Substitutions in a nanobody modeled against a Burkholderiales LysR substrate-binding domain-containing protein

Target, the LysR substrate-binding domain-containing protein: MKDIAKRGKDPLAGPLKLGVIYTIAPYLLPALVRQVITKSPQMPLVLQENFTVKLLEMLRTGEIDCAILAEPFPDTGLALAPLYDEPFFAAVPSSHALAQQASVTAEQLKSETMLLLGNGHCFRDHVLEVCPEFARFSSDAEGIRKSFEGSSLETIKHMVAAGMGITLVPRLSVPKEALEPKKRGAEESFVKYLPVLDTRSDGSSLPPPTRRVVLAWRRSFTRYEAIAALRNAIYSCELPGVGRLS

Starting binder, a 123-residue nanobody: EVQLLESGGGEVQPGGSLRLSCAASGFTLSYYIMSWYRQAPGKQREWVSTIFYDGYTLYAESVKGRFTISRDNAKNTLYLQMSSLRAEDTAVYYCARSTGGARLGDDNYDLVWGQGTLVTVKP

The predicted pose of the binder on its target:
Amino acid sequence: MKDIAKRGKDPLAGPLKLGVIYTIAPYLLPALVRQVITKSPQMPLVLQENFTVKLLEMLRTGEIDCAILAEPFPDTGLALAPLYDEPFFAAVPSSHALAQQASVTAEQLKSETMLLLGNGHCFRDHVLEVCPEFARFSSDAEGIRKSFEGSSLETIKHMVAAGMGITLVPRLSVPKEALEPKKRGAEESFVKYLPVLDTRSDGSSLPPPTRRVVLAWRRSFTRYEAIAALRNAIYSCELPGVGRLS
Amino acid sequence: EVQLLESGGGEVQPGGSLRLSCAASGFTLSYYIMSWYRQAPGKQREWVSTIFYDGYTLYAESVKGRFTISRDNAKNTLYLQMSSLRAEDTAVYYCARSTGGARLGDDNYDLVWGQGTLVTVKP
Repeated sequence: MKDIAKRGKDPLAGPLKLGVIYTIAPYLLPALVRQVITKSPQMPLVLQENFTVKLLEMLRTGEIDCAILAEPFPDTGLALAPLYDEPFFAAVPSSHALAQQASVTAEQLKSETMLLLGNGHCFRDHVLEVCPEFARFSSDAEGIRKSFEGSSLETIKHMVAAGMGITLVPRLSVPKEALEPKKRGAEESFVKYLPVLDTRSDGSSLPPPTRRVVLAWRRSFTRYEAIAALRNAIYSCELPGVGRLS
Repeated sequence: EVQLLESGGGEVQPGGSLRLSCAASGFTLSYYIMSWYRQAPGKQREWVSTIFYDGYTLYAESVKGRFTISRDNAKNTLYLQMSSLRAEDTAVYYCARSTGGARLGDDNYDLVWGQGTLVTVKP
């Protein structure tokens, strides 16, 4: 009741409950928290990482105030602010023949062992949109290894490093040094990250696929200055390789 | 209103060079994924090159090493420097603001297109 009657006080004062999906949180939250601490110290973030479906439920029940998600997800009448479009990269073992290329296509990946995040991750579905051939051929157990469904993108990257297969990752998860020109005498990484490009059946080029990252909140949420401050803090983060929206 | 205006097309001999420009208005070009596309007669429009928010660039295999995408943020202008031009580079070239999305095969990208500029490489 006292917090409800904060008229005329600092509209940013008080915690903001933020949920972030697992495939964004590790790569955005450290920079975002630094920005919020610096710019809006009166608005501490209360953070939770979860699956898209769980965060949507938590938004509906009020367990969180806002969430950072990737489209598509079910339209639940939420307020949405687009944040950025993020391309996909392939993570391949450095010993793989594909690691010698500057980029890969979905066609080149169709016969490979693909390591996928487990059920509940929207990123799994987004990967299958990029490489729909795996969805049409996923009933073929030889094309997708069912003995492993990781719950963490970082775990899957380690499995790629061990030569267990190939995966797709979001651009922000790619270490900065992985895309820089190699310095003379630098040690080789066990994982090579390659842009995903696409072509039509006639060989014509298609643009690199992306996912759209959004901020979502209930339309009934009244601390609109808190949403604006959070959004501005996200824009102040260094986000390599994405397309900022607004 | 969001607008893109291409210029710099023309006729050129094989091995020649051209620089295309795309003037953007109604938005800040450097905040978006910006791309060049081309469409040869009787062919589908194809992607050529993309520049991302942080300046990272990607190229179609057919133009890699010959074309350079760049931008001048002060002029809100996107460029395509083309060199070592070949007959198969003959096309109408389009500038596009792309919002992207994980929708491969979806022609409903939220794209803003320019009007195009013709590049003809004489045989």

Residues were numbered sequentially along each chain, without an antibody scheme. The site comprised a hydrophobic target patch (Pro87, Phe89, Pro195), a proline-rich stretch from Leu197 to Thr210, and the C-terminal tail. Initially, the binder's CDR1 lay against the tail, CDR2 spanned tail and patch, and CDR3 shared the proline-rich stretch with framework residues, notably Trp47. All structures and outcomes were computed rather than measured, so every binding effect is a prediction. Each step mutated the best design so far, called the template, and was compared with it.

In step 1, the p.Tyr56Leu + p.Ala102Arg substitutions were predicted to enhance affinity greatly. In CDR3, Arg102 kept alanine's backbone hydrogen bond with target Thr210 and added a salt bridge to target Asp198. In CDR2, Leu56 contacted target Phe89, as tyrosine had. The charge pair plausibly helped, although the pose shifted and neither mutation was isolated. This variant became the template.

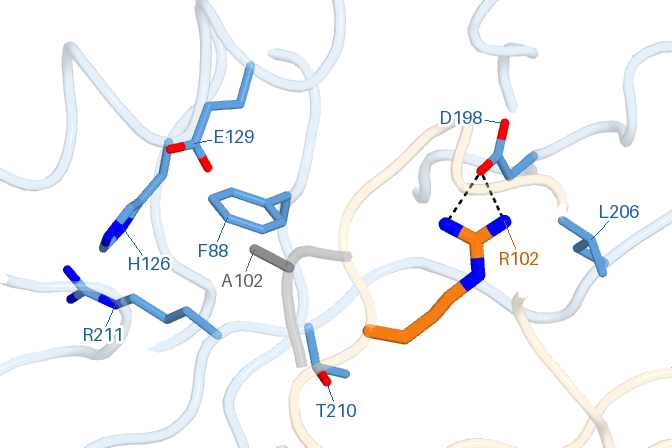
The p.Ala102Arg mutation, with the old side chain gray, the new one orange, and target residues including Asp198 and Thr210 blue. The close-ups each come from a single predicted structure, whose polar contacts are dashed; the text counts only contacts that most of the models share.

In step 2, the p.Tyr31Asn + p.Leu58Tyr + p.Leu104Phe variant was expected to bind less tightly than the template. Binder Asn31 added a backbone hydrogen bond with target Arg244, Tyr58 stayed on target Pro195, and Phe104 reached target Phe88 and Val196. However, the pose moved, and binder Ile33 and Thr50 left target Pro208, perhaps outweighing those gains. The template was retained.

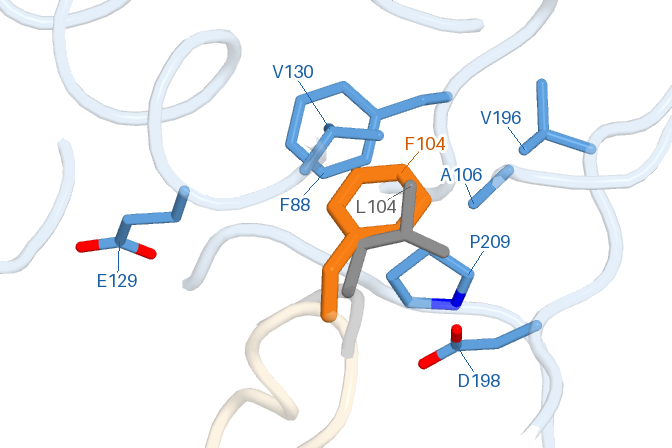
The p.Leu104Phe mutation near target Phe88, Val130, Val196 and Pro209.

Step 3 modeled p.Leu56Ile + p.Tyr109Phe + p.Leu111Asp, which appeared to leave binding essentially unaffected. In a shifted pose, binder residue 56 moved from target Phe89 to Leu179. Binder Phe109 still met target Pro207, whereas the charged Asp111 lost leucine's contact there. Framework Tyr37 reached that proline, possibly compensating. These mutations were not kept.

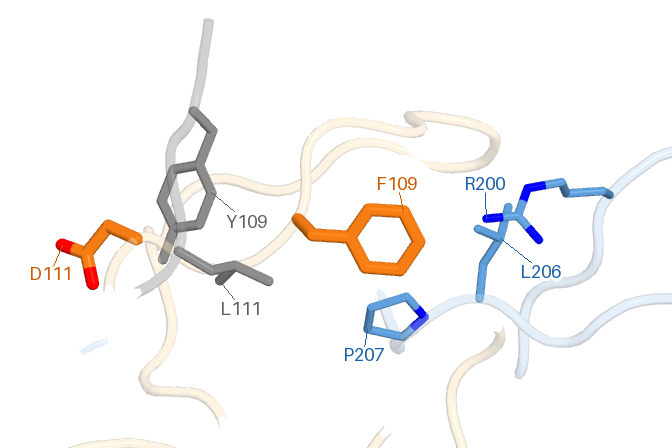
The p.Tyr109Phe + p.Leu111Asp mutations near target Arg200, Leu206 and Pro207, with the old binder overlaid on the new pose.

For step 4, p.Thr50Gly + p.Tyr53Ser + p.Leu56Tyr, the computed verdict was stabilizing for binding. Binder Tyr53 had rested against target Pro87 and the tail; the smaller Ser53 instead hydrogen-bonded to the tail backbone at Gly241 and Val242, which may suit a short hydroxyl side chain. The restored Tyr56 met target Leu179 and Pro195, while Gly50 gave up threonine's contact with target Pro208. The pose shifted, leaving individual contributions unresolved. All three mutations entered the template.

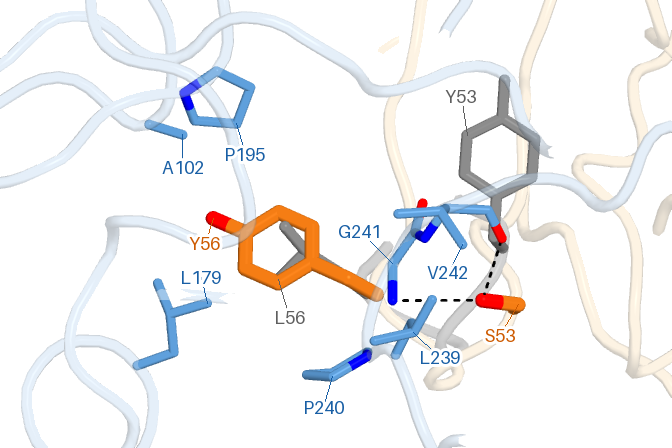
The p.Tyr53Ser + p.Leu56Tyr mutations with target Leu179, Pro195, Gly241 and Val242.

In step 5, the p.Phe52Ile + p.Tyr56His substitutions sharply reduced predicted affinity. Binder Phe52 had spanned target Pro87, Phe89, Pro208 and Gly241, but Ile52 reached only Gly241. His56 kept target Pro195 and lost Leu179. Poorer coverage of the hydrophobic patch was the likely cause, and the template stood.

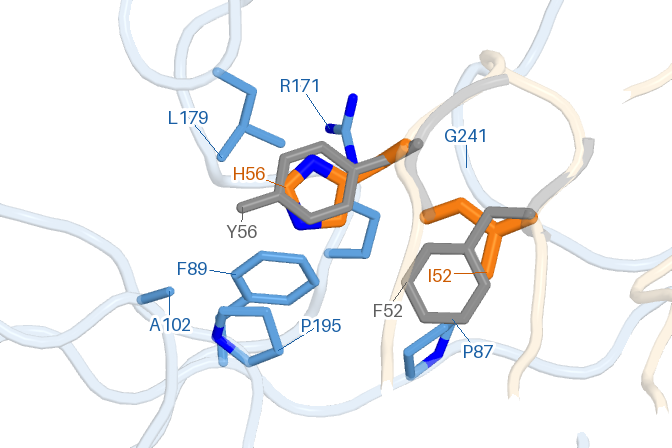
The p.Phe52Ile + p.Tyr56His mutations with target Pro87, Phe89, Leu179 and Pro195.

In step 6, the p.Thr99Leu + p.Gly101Phe variant was predicted to bind less tightly. The backbones of binder Thr99 and Gly101 had hydrogen-bonded to target Arg212 and Asp85, respectively. Their replacements only grazed the target, suggesting that hydrophobic bulk fitted this polar surface poorly. Neither was carried forward.

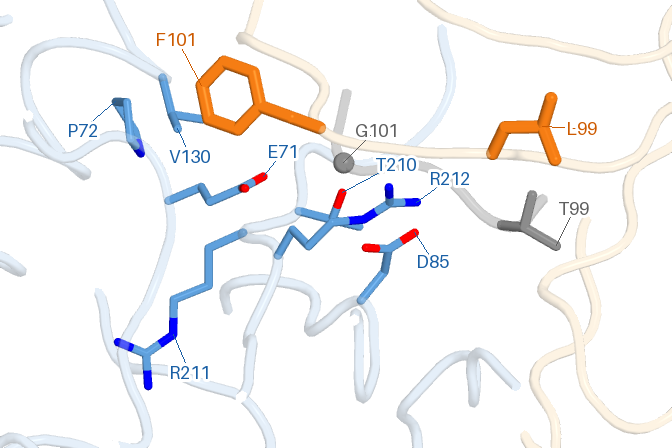
The p.Thr99Leu + p.Gly101Phe mutations beside target Asp85, Thr210 and Arg212.

Step 7 modeled p.Leu58Phe + p.Gly100Ile + p.Leu104Ile, which appeared to impair binding severely. Binder Ile100 lost glycine's backbone hydrogen bond to target Asp85, and Phe58 lost leucine's contact with target Pro195, while Ile104 remained on target Val130. A branched residue at 100 may have strained CDR3, but it was not tested alone. The template was unchanged.

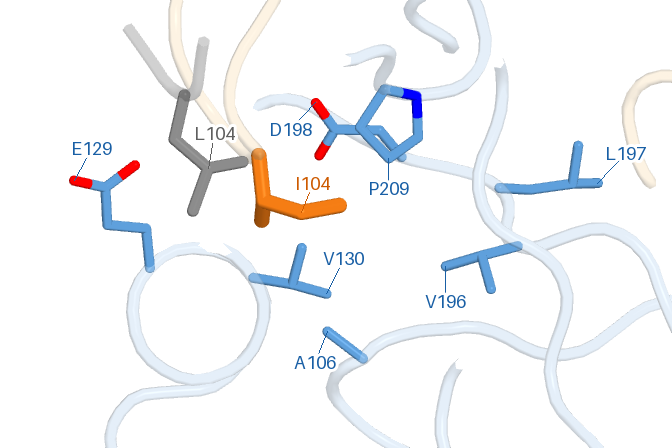
The p.Leu104Ile mutation with target Val130, Asp198 and Pro209.

For step 8, p.Ile33Gln + p.Arg102Phe, the prediction was strongly destabilizing for binding. Binder Phe102 lay against target Leu206 and Pro207 but could not replace the salt bridge to Asp198. Binder Ile33 had contacted target Pro87, Val242 and Gly243, whereas the polar Gln33 merely brushed Gly243. Either loss could have mattered, and the variant was set aside.

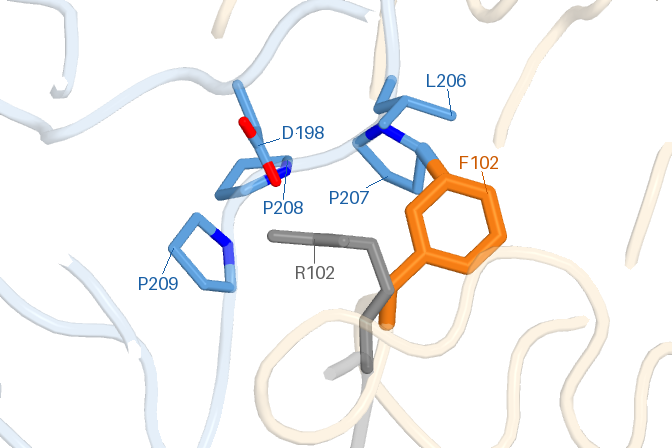
The p.Arg102Phe mutation with target Asp198, Leu206 and Pro207.

In step 9, the p.Leu104Phe substitution was roughly neutral for predicted affinity. Binder Leu104 had touched target Val130 and Pro132, while Phe104 made no persistent contact, implying that those interactions contributed little. Leucine stayed in the template.

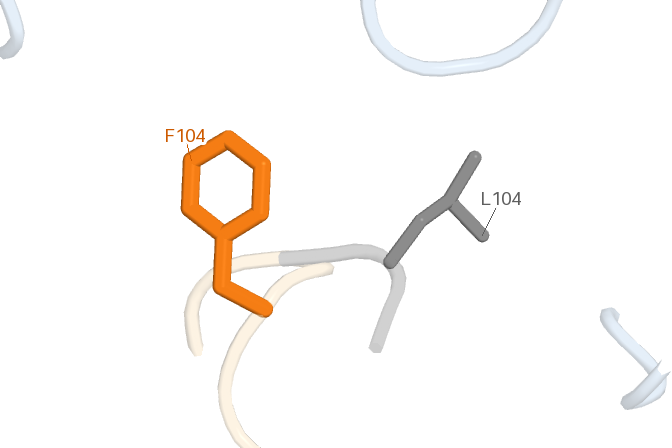
The p.Leu104Phe mutation, with the old binder overlaid on the new pose and no target residue near enough to draw.

In step 10, the p.Tyr56Trp variant was expected to bind about as tightly as the template. Binder Trp56 kept target Pro195 and exchanged Leu179 for Phe89, which binder Phe52 no longer touched. The larger ring apparently redistributed packing without net benefit and was not adopted.

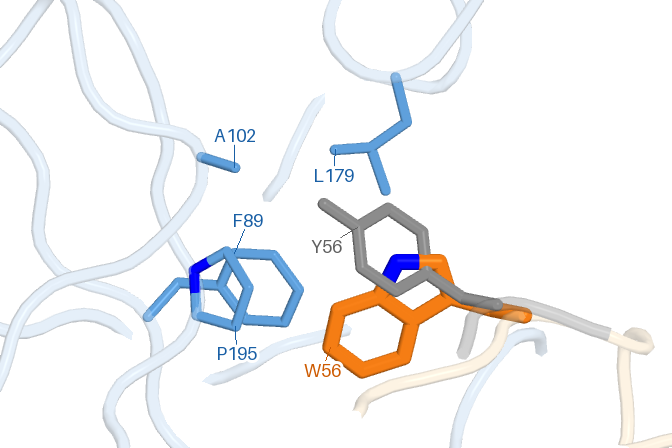
The p.Tyr56Trp mutation among target Phe89, Leu179 and Pro195.

Step 11 modeled p.Phe52His + p.Asp54Trp, which appeared to impair binding greatly. The mutations removed binder Phe52 from the hydrophobic patch, along with the Asp54 carboxylate that had paired with target Arg171. The variant could not be placed reliably on the target, so no new contacts were available to explain the result. The template was retained.

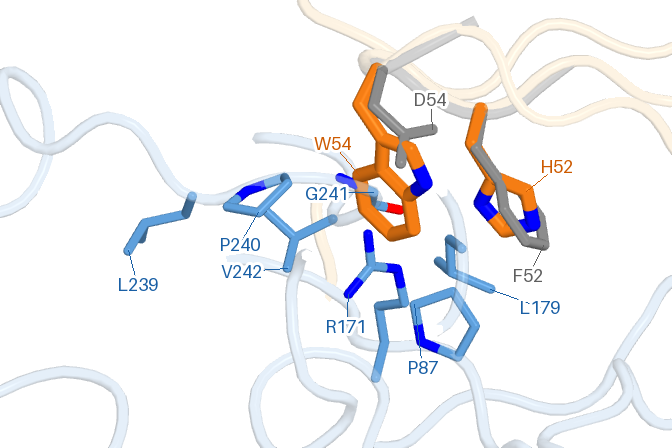
The p.Phe52His + p.Asp54Trp variant overlaid on the earlier pose, near target Pro87, Arg171 and Gly241.

For step 12, p.Tyr31Asp + p.Thr99Ser + p.Leu104Val, the computed effect on binding was about neutral. Binder Asp31 gained a salt bridge with target Arg244, Ser99 hydrogen-bonded to target Arg212, and Val104 settled against target Phe88, His126, Glu129 and Val130. Losses elsewhere, including binder Tyr32's hydrogen bond to target Ser246, may have offset these gains. No mutation was kept.

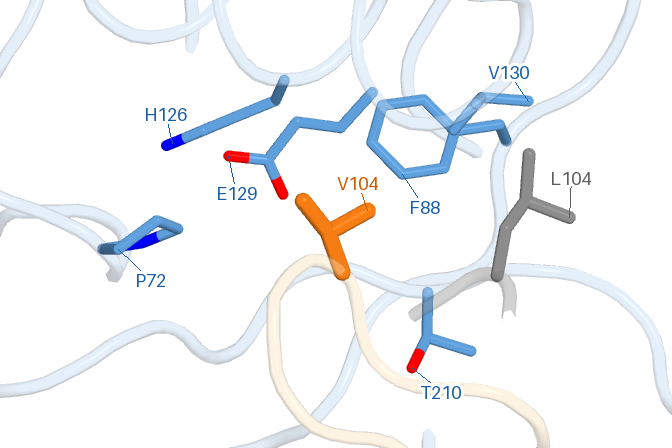
The p.Leu104Val mutation near target Phe88, His126 and Val130, with the old binder overlaid on the new pose.

In step 13, the p.Ser53Thr + p.Asp54Tyr substitutions left predicted affinity much the same. Binder Thr53 preserved serine's hydrogen bonds to the tail and extended them to target Leu239. Tyr54 gave up the salt bridge with target Arg171 and lay along target Glu238 to Pro240. The changes may have canceled out, and the template stood.

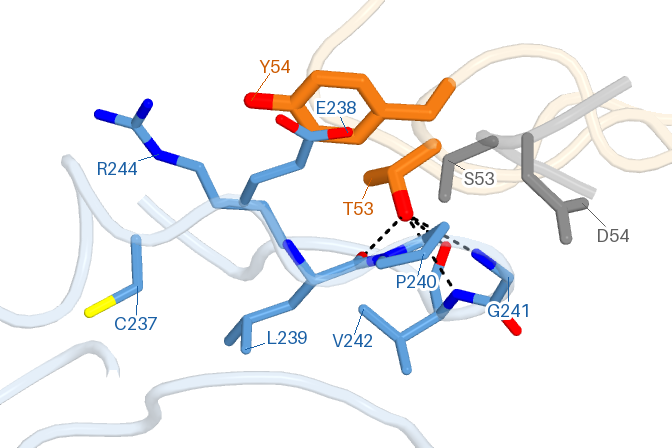
The p.Ser53Thr + p.Asp54Tyr mutations along target Glu238 to Val242.

In step 14, the p.Phe52Tyr variant was predicted to bind more tightly than the template. Binder Tyr52 retained target Pro87, Phe89 and Gly241, though not Pro208. Elsewhere, binder Arg102 regained its backbone hydrogen bond with target Thr210, and Leu104 met target Pro209. The added hydroxyl showed no hydrogen bond to the target, so local contacts did not explain the gain. This variant became the template.

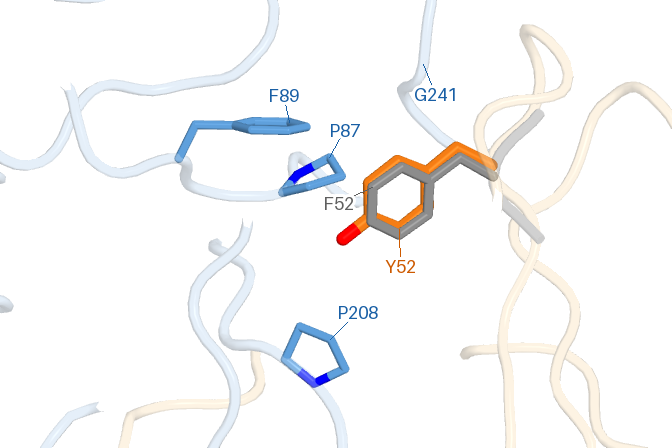
The p.Phe52Tyr mutation with target Pro87, Phe89, Pro208 and Gly241.

Step 15 modeled p.Gly105Tyr, which appeared to impair binding. The backbone of binder Gly105 had hydrogen-bonded to target Asp198, whereas Tyr105 found no stable contact, and binder Arg102 lost its hydrogen bond to target Pro207. Glycine probably allowed a loop shape that tyrosine disfavored, and it was retained.

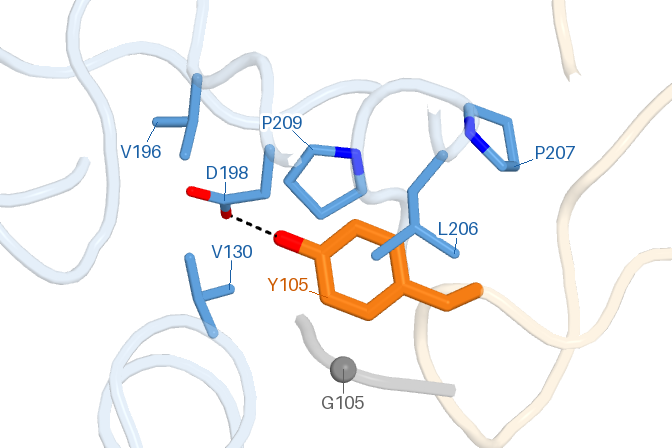
The p.Gly105Tyr mutation near target Asp198 and Pro207, with the old binder overlaid on the new pose.

The best design overall came from step 14 and was predicted to bind far better than the start. It carried p.Thr50Gly + p.Phe52Tyr + p.Tyr53Ser + p.Ala102Arg, position 56 having returned to tyrosine, and its interface was modeled with confidence.

Final sequence: EVQLLESGGGEVQPGGSLRLSCAASGFTLSYYIMSWYRQAPGKQREWVSGIYSDGYTLYAESVKGRFTISRDNAKNTLYLQMSSLRAEDTAVYYCARSTGGRRLGDDNYDLVWGQGTLVTVKP

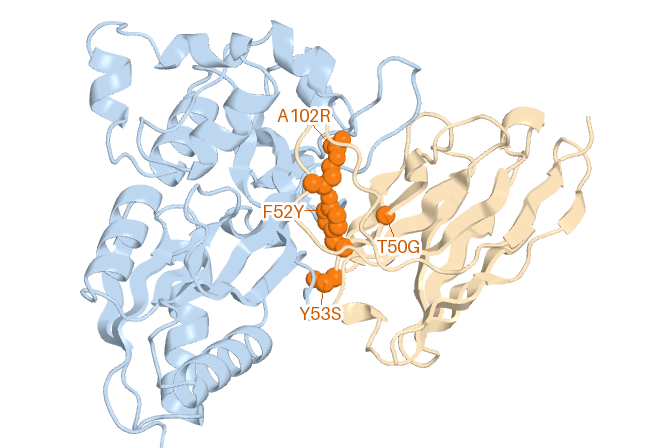
The final complex, with the target pale blue, the binder pale orange, and side chains differing from the start as orange spheres.

The predictions favored a binder with a six-membered aromatic ring at 52, preferably tyrosine, over target Pro87 and Phe89, and tyrosine or tryptophan at 56 beside target Pro195. On the evidence of combined mutations, they also favored arginine at 102 opposite target Asp198, a small hydroxyl side chain at 53 against the tail backbone, and hydrophobic isoleucine at 33. Framework Trp47 lay along the proline-rich stretch but was never varied, while binder position 104 tolerated different hydrophobic residues. The changes to avoid were bulky replacements for CDR3 glycines 100, 101 and 105, isoleucine or histidine at 52, and loss of the charge at 102, although only the change at 105 was tested alone.